# Nanobody substitutions at a helical face of a DinB family protein

Target, a DinB family protein from Paenibacillaceae: MDEIYFLRHYLSSLRYRCSKAILNAPSNYPNYELGNGVRTPIEILAHMSDVIRYAQSVFDNQVQLKKESGNWNDEVQTFFNELHNLDNLMKSNGIPNKDRIIEKLIQGPLSDAMTHVGQLSMIRRMAGDSIPGENFFIAEVKVE

Starting nanobody (VHH): EVQLVESGGGLVQAGGSLRLSCVASGITLEDSFMAWYRQPPGNERDWVATILRERTDYADSVKGRFTVSRDNAKNTLYLQMNSLEPEDTATYYCWDEFNRIWGQGTLVTVSS

Folding the sequences together gives this model.
Amino acid sequence: MDEIYFLRHYLSSLRYRCSKAILNAPSNYPNYELGNGVRTPIEILAHMSDVIRYAQSVFDNQVQLKKESGNWNDEVQTFFNELHNLDNLMKSNGIPNKDRIIEKLIQGPLSDAMTHVGQLSMIRRMAGDSIPGENFFIAEVKVE
Amino acid sequence: EVQLVESGGGLVQAGGSLRLSCVASGITLEDSFMAWYRQPPGNERDWVATILRERTDYADSVKGRFTVSRDNAKNTLYLQMNSLEPEDTATYYCWDEFNRIWGQGTLVTVSS
Repeated sequence: MDEIYFLRHYLSSLRYRCSKAILNAPSNYPNYELGNGVRTPIEILAHMSDVIRYAQSVFDNQVQLKKESGNWNDEVQTFFNELHNLDNLMKSNGIPNKDRIIEKLIQGPLSDAMTHVGQLSMIRRMAGDSIPGENFFIAEVKVE
Repeated sequence: EVQLVESGGGLVQAGGSLRLSCVASGITLEDSFMAWYRQPPGNERDWVATILRERTDYADSVKGRFTVSRDNAKNTLYLQMNSLEPEDTATYYCWDEFNRIWGQGTLVTVSS
């Protein structure tokens, strides 16, 4: 059992939970404003893509940093594509043999993205369309 | 219940073309976030392409050769594969990203 497998399983968990948070989102959700400097769902998702691209840069210094802003469907598709790209880099390049790089990936960009999934779920409820609760411990999440 | 049924696989010569179909029931593809994956013999599944509304994205290995499209009236997803190479040999699956449902797969064999 290697460290790449566990990181890739974490990516699969991130995909799974993000999918649940945004599935069937109503039209008022992507631009729902809470105020007080809180990002809207579309801004949160765009930020999550930036965070995943930062994680990609650990494996490949040629990662494209600039992305065009788009509508909600564009940002959804971009985020999932960035997860696919990160998974592919982990498979093909392996993790650099540097001090605590696995811990830094987990504590930094991967956890950042996961906390933002929680924000997406919270805003769903505040926009009037909460998602059902789930016991993720028993969810069937696999490296895809 | 959501079901995805792929078809159109078969044996094709290198340089040839093939179109795969994925017929969906229990969902409306127009509103769905769909993907194609492939699994080469003895390997993991690899992402090939996604479609959501009008936007398609492709893996680098297939860009310019493969095209995803959707026929909403038939509730069918297509993968047009051109300029096929032996490394495109795989079982191809359609995938519903949000409902997390795989089809049964269809085998594509590209011979030299």

The site was mostly helical, with one stretch around target R15 to L23 and another around N73 to H84. The nanobody's CDR3 mainly faced the first and its CDR2 the second, with CDR1 and framework residues also making contact. Numbering is sequential along each chain and follows no antibody scheme. Nothing was tested at the bench: all structures and effects on binding are computed predictions.

## CDR2 and CDR3 at target Q77 and R15

Trial 1, D57Y in CDR2, gave a poorer predicted binder than the starting design. Binder D57 had packed against target Q77, and the variant could not be placed reliably. An aromatic ring may have been too bulky for this polar spot.

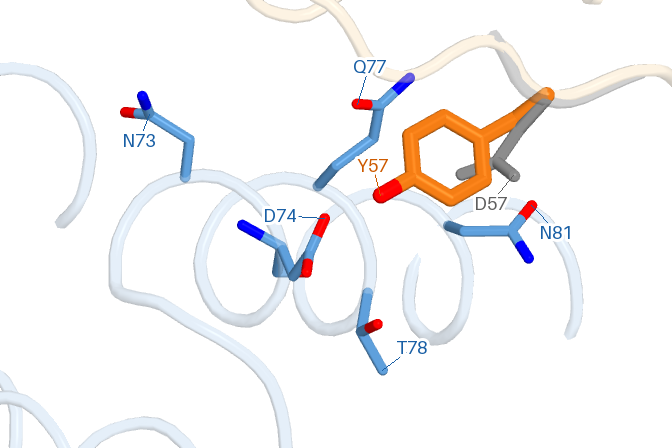
D57Y overlaid on the earlier pose near target Q77 and N81, with the old side chain gray, the new one orange and target residues blue. Throughout, dashed lines are the polar contacts of just the one model drawn; the text counts only contacts that most of the models share.

In trial 2, the CDR3 substitution E97Y ranked lower. Binder E97 had formed a salt bridge with target R15 and rested against F80. No dependable pose emerged, plausibly because tyrosine cannot supply the negative charge that paired with the arginine.

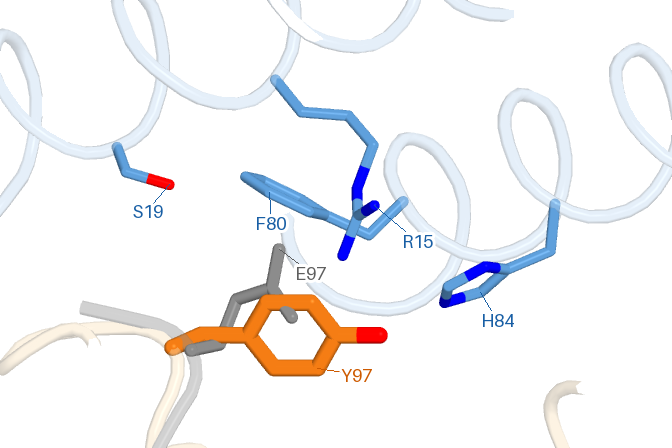
E97Y overlaid on the earlier pose near target R15 and F80.

Trial 3 combined L52I in CDR2 with E97N and was predicted to impair binding, leaving the pose uncertain. Isoleucine changed the shape of a side chain that lay against target N73 and V76, while asparagine removed the charge facing R15. Either could have been responsible.

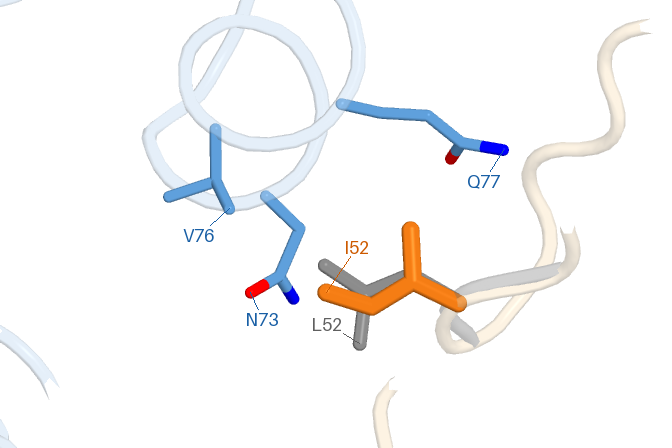
L52I overlaid on the earlier pose near target N73, V76 and Q77.

I51L in CDR2, trial 4, was predicted to be deleterious. Binder I51 had only grazed target Q77, so its contacts did not explain why the variant lacked a clear binding mode.

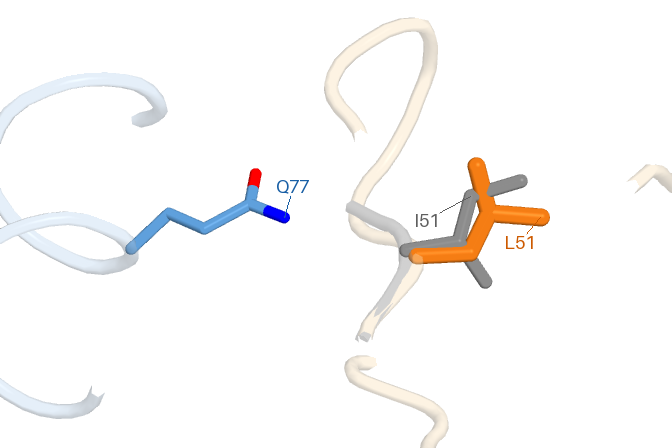
I51L overlaid on the earlier pose beside target Q77.

With T50A in CDR2, trial 5 ranked lower. Alanine lacks the hydroxyl that let binder T50 hydrogen-bond to target Q77, which may be why its placement was doubtful. The starting design remained the running best.

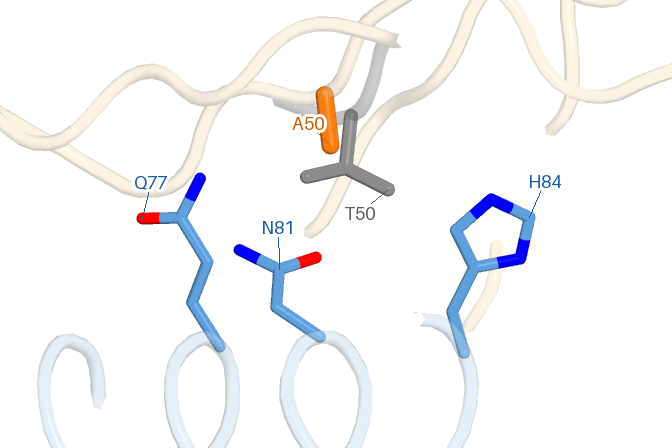
T50A near target Q77, N81 and H84.

## CDR3 beside target L23

Trial 6, F98L, was predicted to improve binding greatly and became the running best. The phenylalanine had packed against target S19, I22 and L23, whereas leucine sat against K20 and L23. Binder F33 traded target V76 for L23, binder L52 gained contact with target Q77 as D57 lost it, and binder E97 gained packing against target R15. A smaller hydrophobic side chain may have let the surfaces settle together more comfortably.

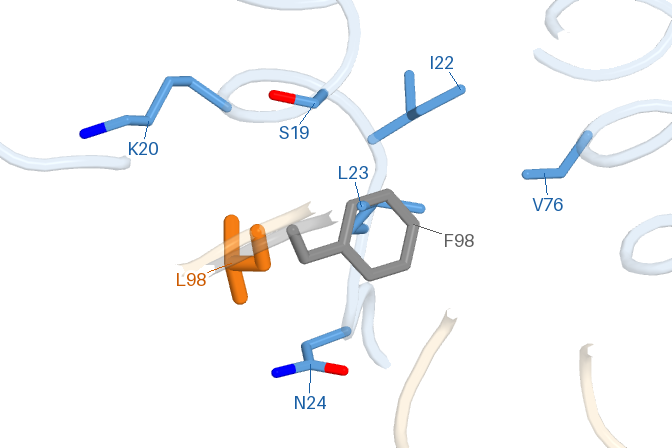
F98L among target S19, K20, I22 and L23.

L98I, in trial 7, made a far poorer predicted binder. The leucine's fit against target K20 and L23 gave way to an unreliable pose. Isoleucine is similar in size and hydrophobicity but branches closer to the backbone, so shape probably mattered.

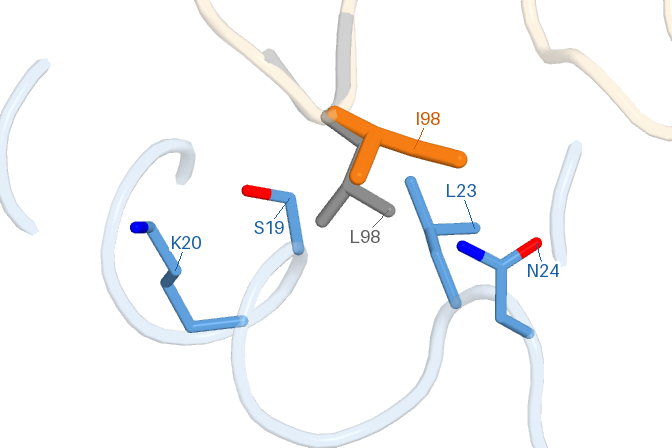
L98I near target K20 and L23.

## The loops at target N81 and N24

Trial 8 paired T50N with R53D, both in CDR2, and ranked higher, so both were carried forward. In the running best, binder T50 had only brushed target Q77 and H84, but N50 hydrogen-bonded to Q77 and N81. Binder D57 also gained a hydrogen bond to target N81, while position 53 barely reached target N73 before or after. An amide can both donate and accept hydrogen bonds, which suits these target amides, but neither substitution was tried alone.

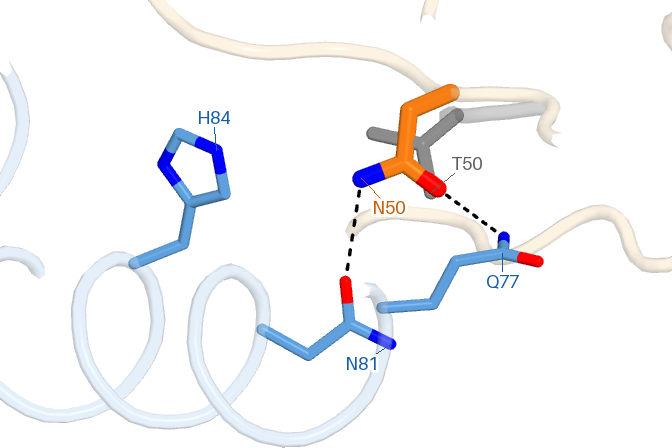
T50N facing target Q77, N81 and H84.

In trial 9, N99K in CDR3 yielded a much better predicted binder and was kept. Binder N99 had made no consistent target contact, and lysine only skimmed target L23 and N24. Elsewhere, the backbone of binder E97 gained a hydrogen bond to target S19, L98 packed against that same serine, and binder F33 and E97 left target L23. The lysine's own contacts did not explain the gain, which may have come from a reseated loop.

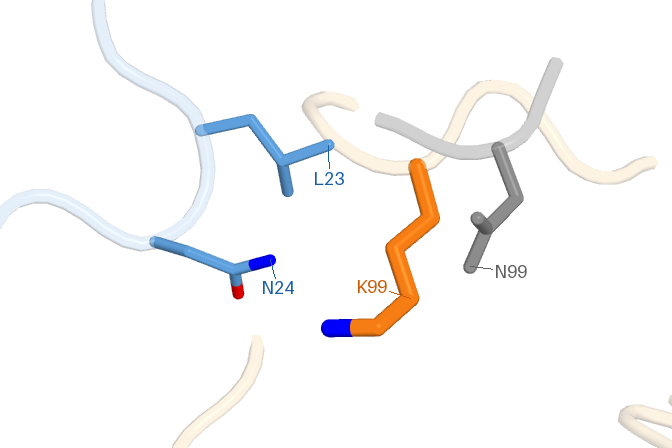
N99K beside target L23 and N24.

## Around target D74, Q77 and Y16

R55G in CDR2, trial 10, ranked far below the running best. Binder R55 had formed a salt bridge with target D74, hydrogen-bonded to the D74 backbone and to T78, and packed against Q77. Glycine kept only the backbone hydrogen bond to target Q77, and binder N50 lost its bonds to target Q77 and N81. The long, charged side chain probably steadied the whole polar network.

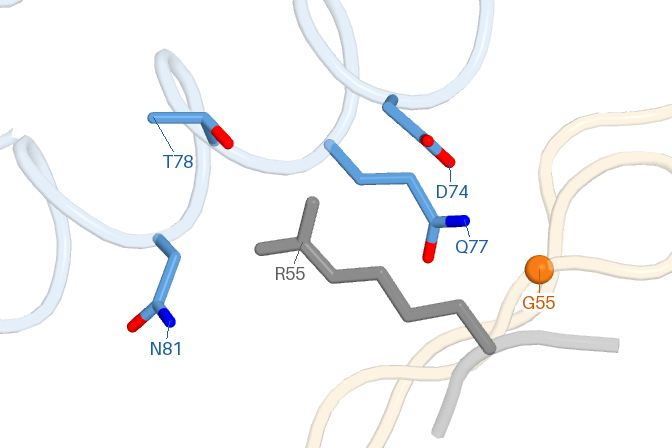
R55G near target D74, Q77 and T78.

Trial 11 introduced F33N in CDR1 and R100I in CDR3, a pair predicted to be strongly deleterious. Binder F33 had covered target V76, Q77 and F80, while R100 lay against target Y16 and S19, close to the like charge of R15. The variant had no trustworthy pose. Losing the ring over a largely hydrophobic patch was one plausible cause, though the two effects could not be separated.

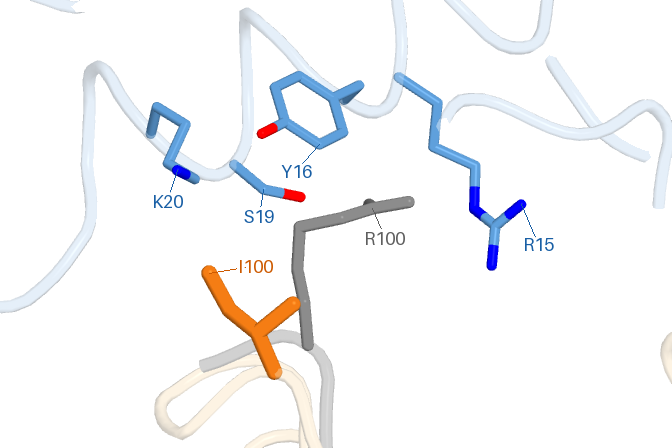
R100I overlaid on the earlier pose near target R15, Y16 and S19.

For trial 12, T56N in CDR2 was predicted to impair binding severely. Both side chains made only glancing contact with target Q77. However, binder D57 lost a hydrogen bond to target Q77, N50 lost its packing there, and binder E97 lost its backbone bond to target S19. New packing on target L23 and K20 apparently did not compensate, and the effect was probably indirect.

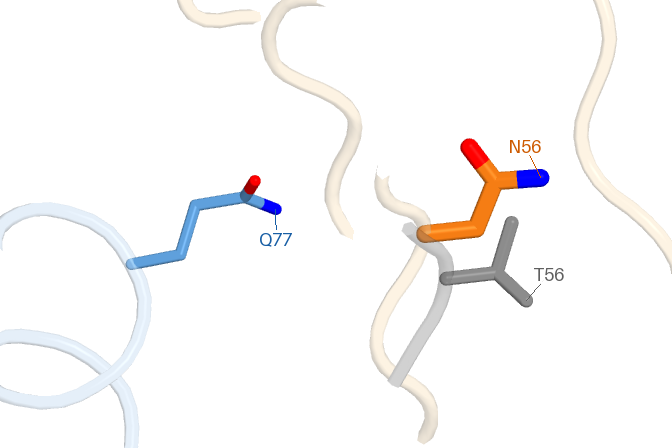
T56N beside target Q77.

R55V with E97Q, trial 13, ranked much lower, and the complex could not be modelled with confidence. Valine cannot pair with target D74, and glutamine keeps glutamate's shape without its charge for target R15. Removing both salt bridges was a likely cause, but their individual shares were unknown.

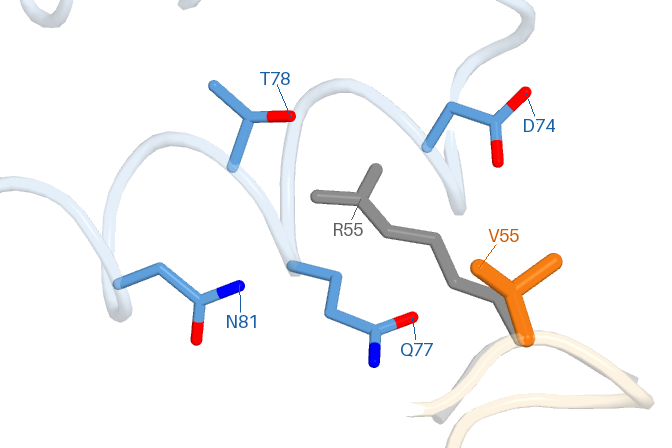
R55V overlaid on the earlier pose near target D74, Q77 and T78.

Trial 14, L52Q with R100F, produced a far poorer predicted binder with no settled pose. Glutamine put a polar group where leucine had packed against target N73, V76 and Q77. Phenylalanine replaced the flexible arginine beside target Y16 and S19 with a rigid ring. Either change might have spoiled the fit.

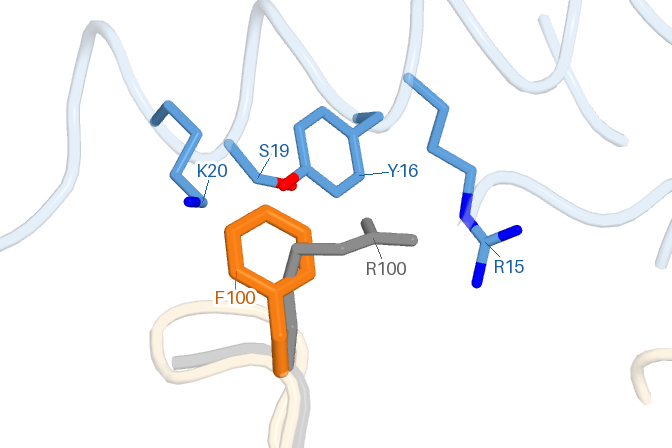
R100F overlaid on the earlier pose near target R15, Y16 and S19.

In trial 15, L98F and R100Y together ranked far lower. Binder F98 kept the leucine's contacts with target S19, I22, L23 and F80 and added V76. Binder Y100 hydrogen-bonded to target R15 and the Y16 backbone, but no longer packed against S19. Binder E97 lost its backbone bond to target S19 and gained a hydrogen bond to H84. The result fitted the earlier preference for leucine at 98, although the tyrosine may also have contributed.

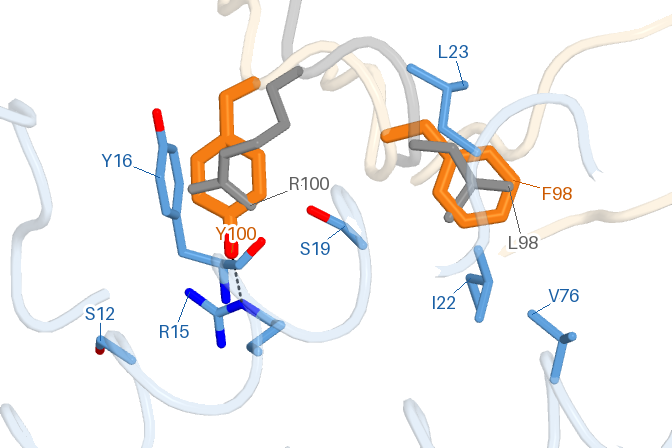
L98F and R100Y among target R15, Y16, S19, I22, L23 and V76.

## The whole interface

The best design overall came from trial 9 and carried T50N, R53D, F98L and N99K. It was a far better predicted binder than the start, with a confidently modelled interface.

Final nanobody: EVQLVESGGGLVQAGGSLRLSCVASGITLEDSFMAWYRQPPGNERDWVANILDERTDYADSVKGRFTVSRDNAKNTLYLQMNSLEPEDTATYYCWDELKRIWGQGTLVTVSS

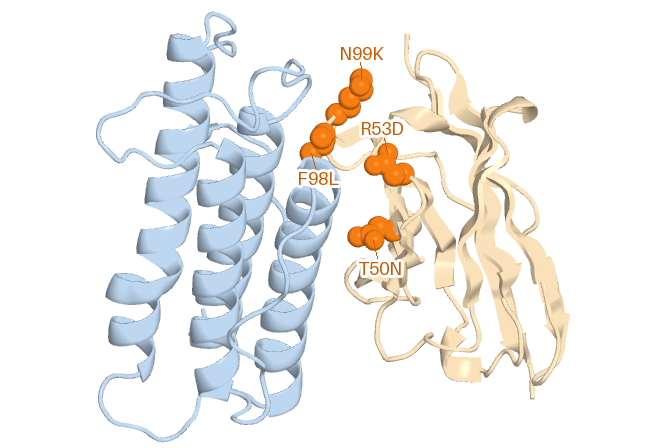
The final complex, with the target pale blue, the binder pale orange and side chains that differ from the start as orange spheres.

Against this target, the predictions favor an arginine at binder position 55 for target D74 and a glutamate at 97 for target R15. They favor compact polar side chains, such as N50 and D57, facing target Q77 and N81. Beside target L23 they prefer leucine at 98 to phenylalanine or isoleucine, with lysine next to it at 99.

Binder F33 and L52 supplied hydrophobic packing around target V76, and R100 lay against target Y16, but these were changed only in pairs, so the case for each is weaker. The framework's salt bridges to target R8, K91 and E144 went untested.

The predictions argue against removing the charges at 55 and 97, putting tyrosine at 57 or alanine at 50, and assuming that a substitution with little target contact is harmless, as I51L and T56N showed.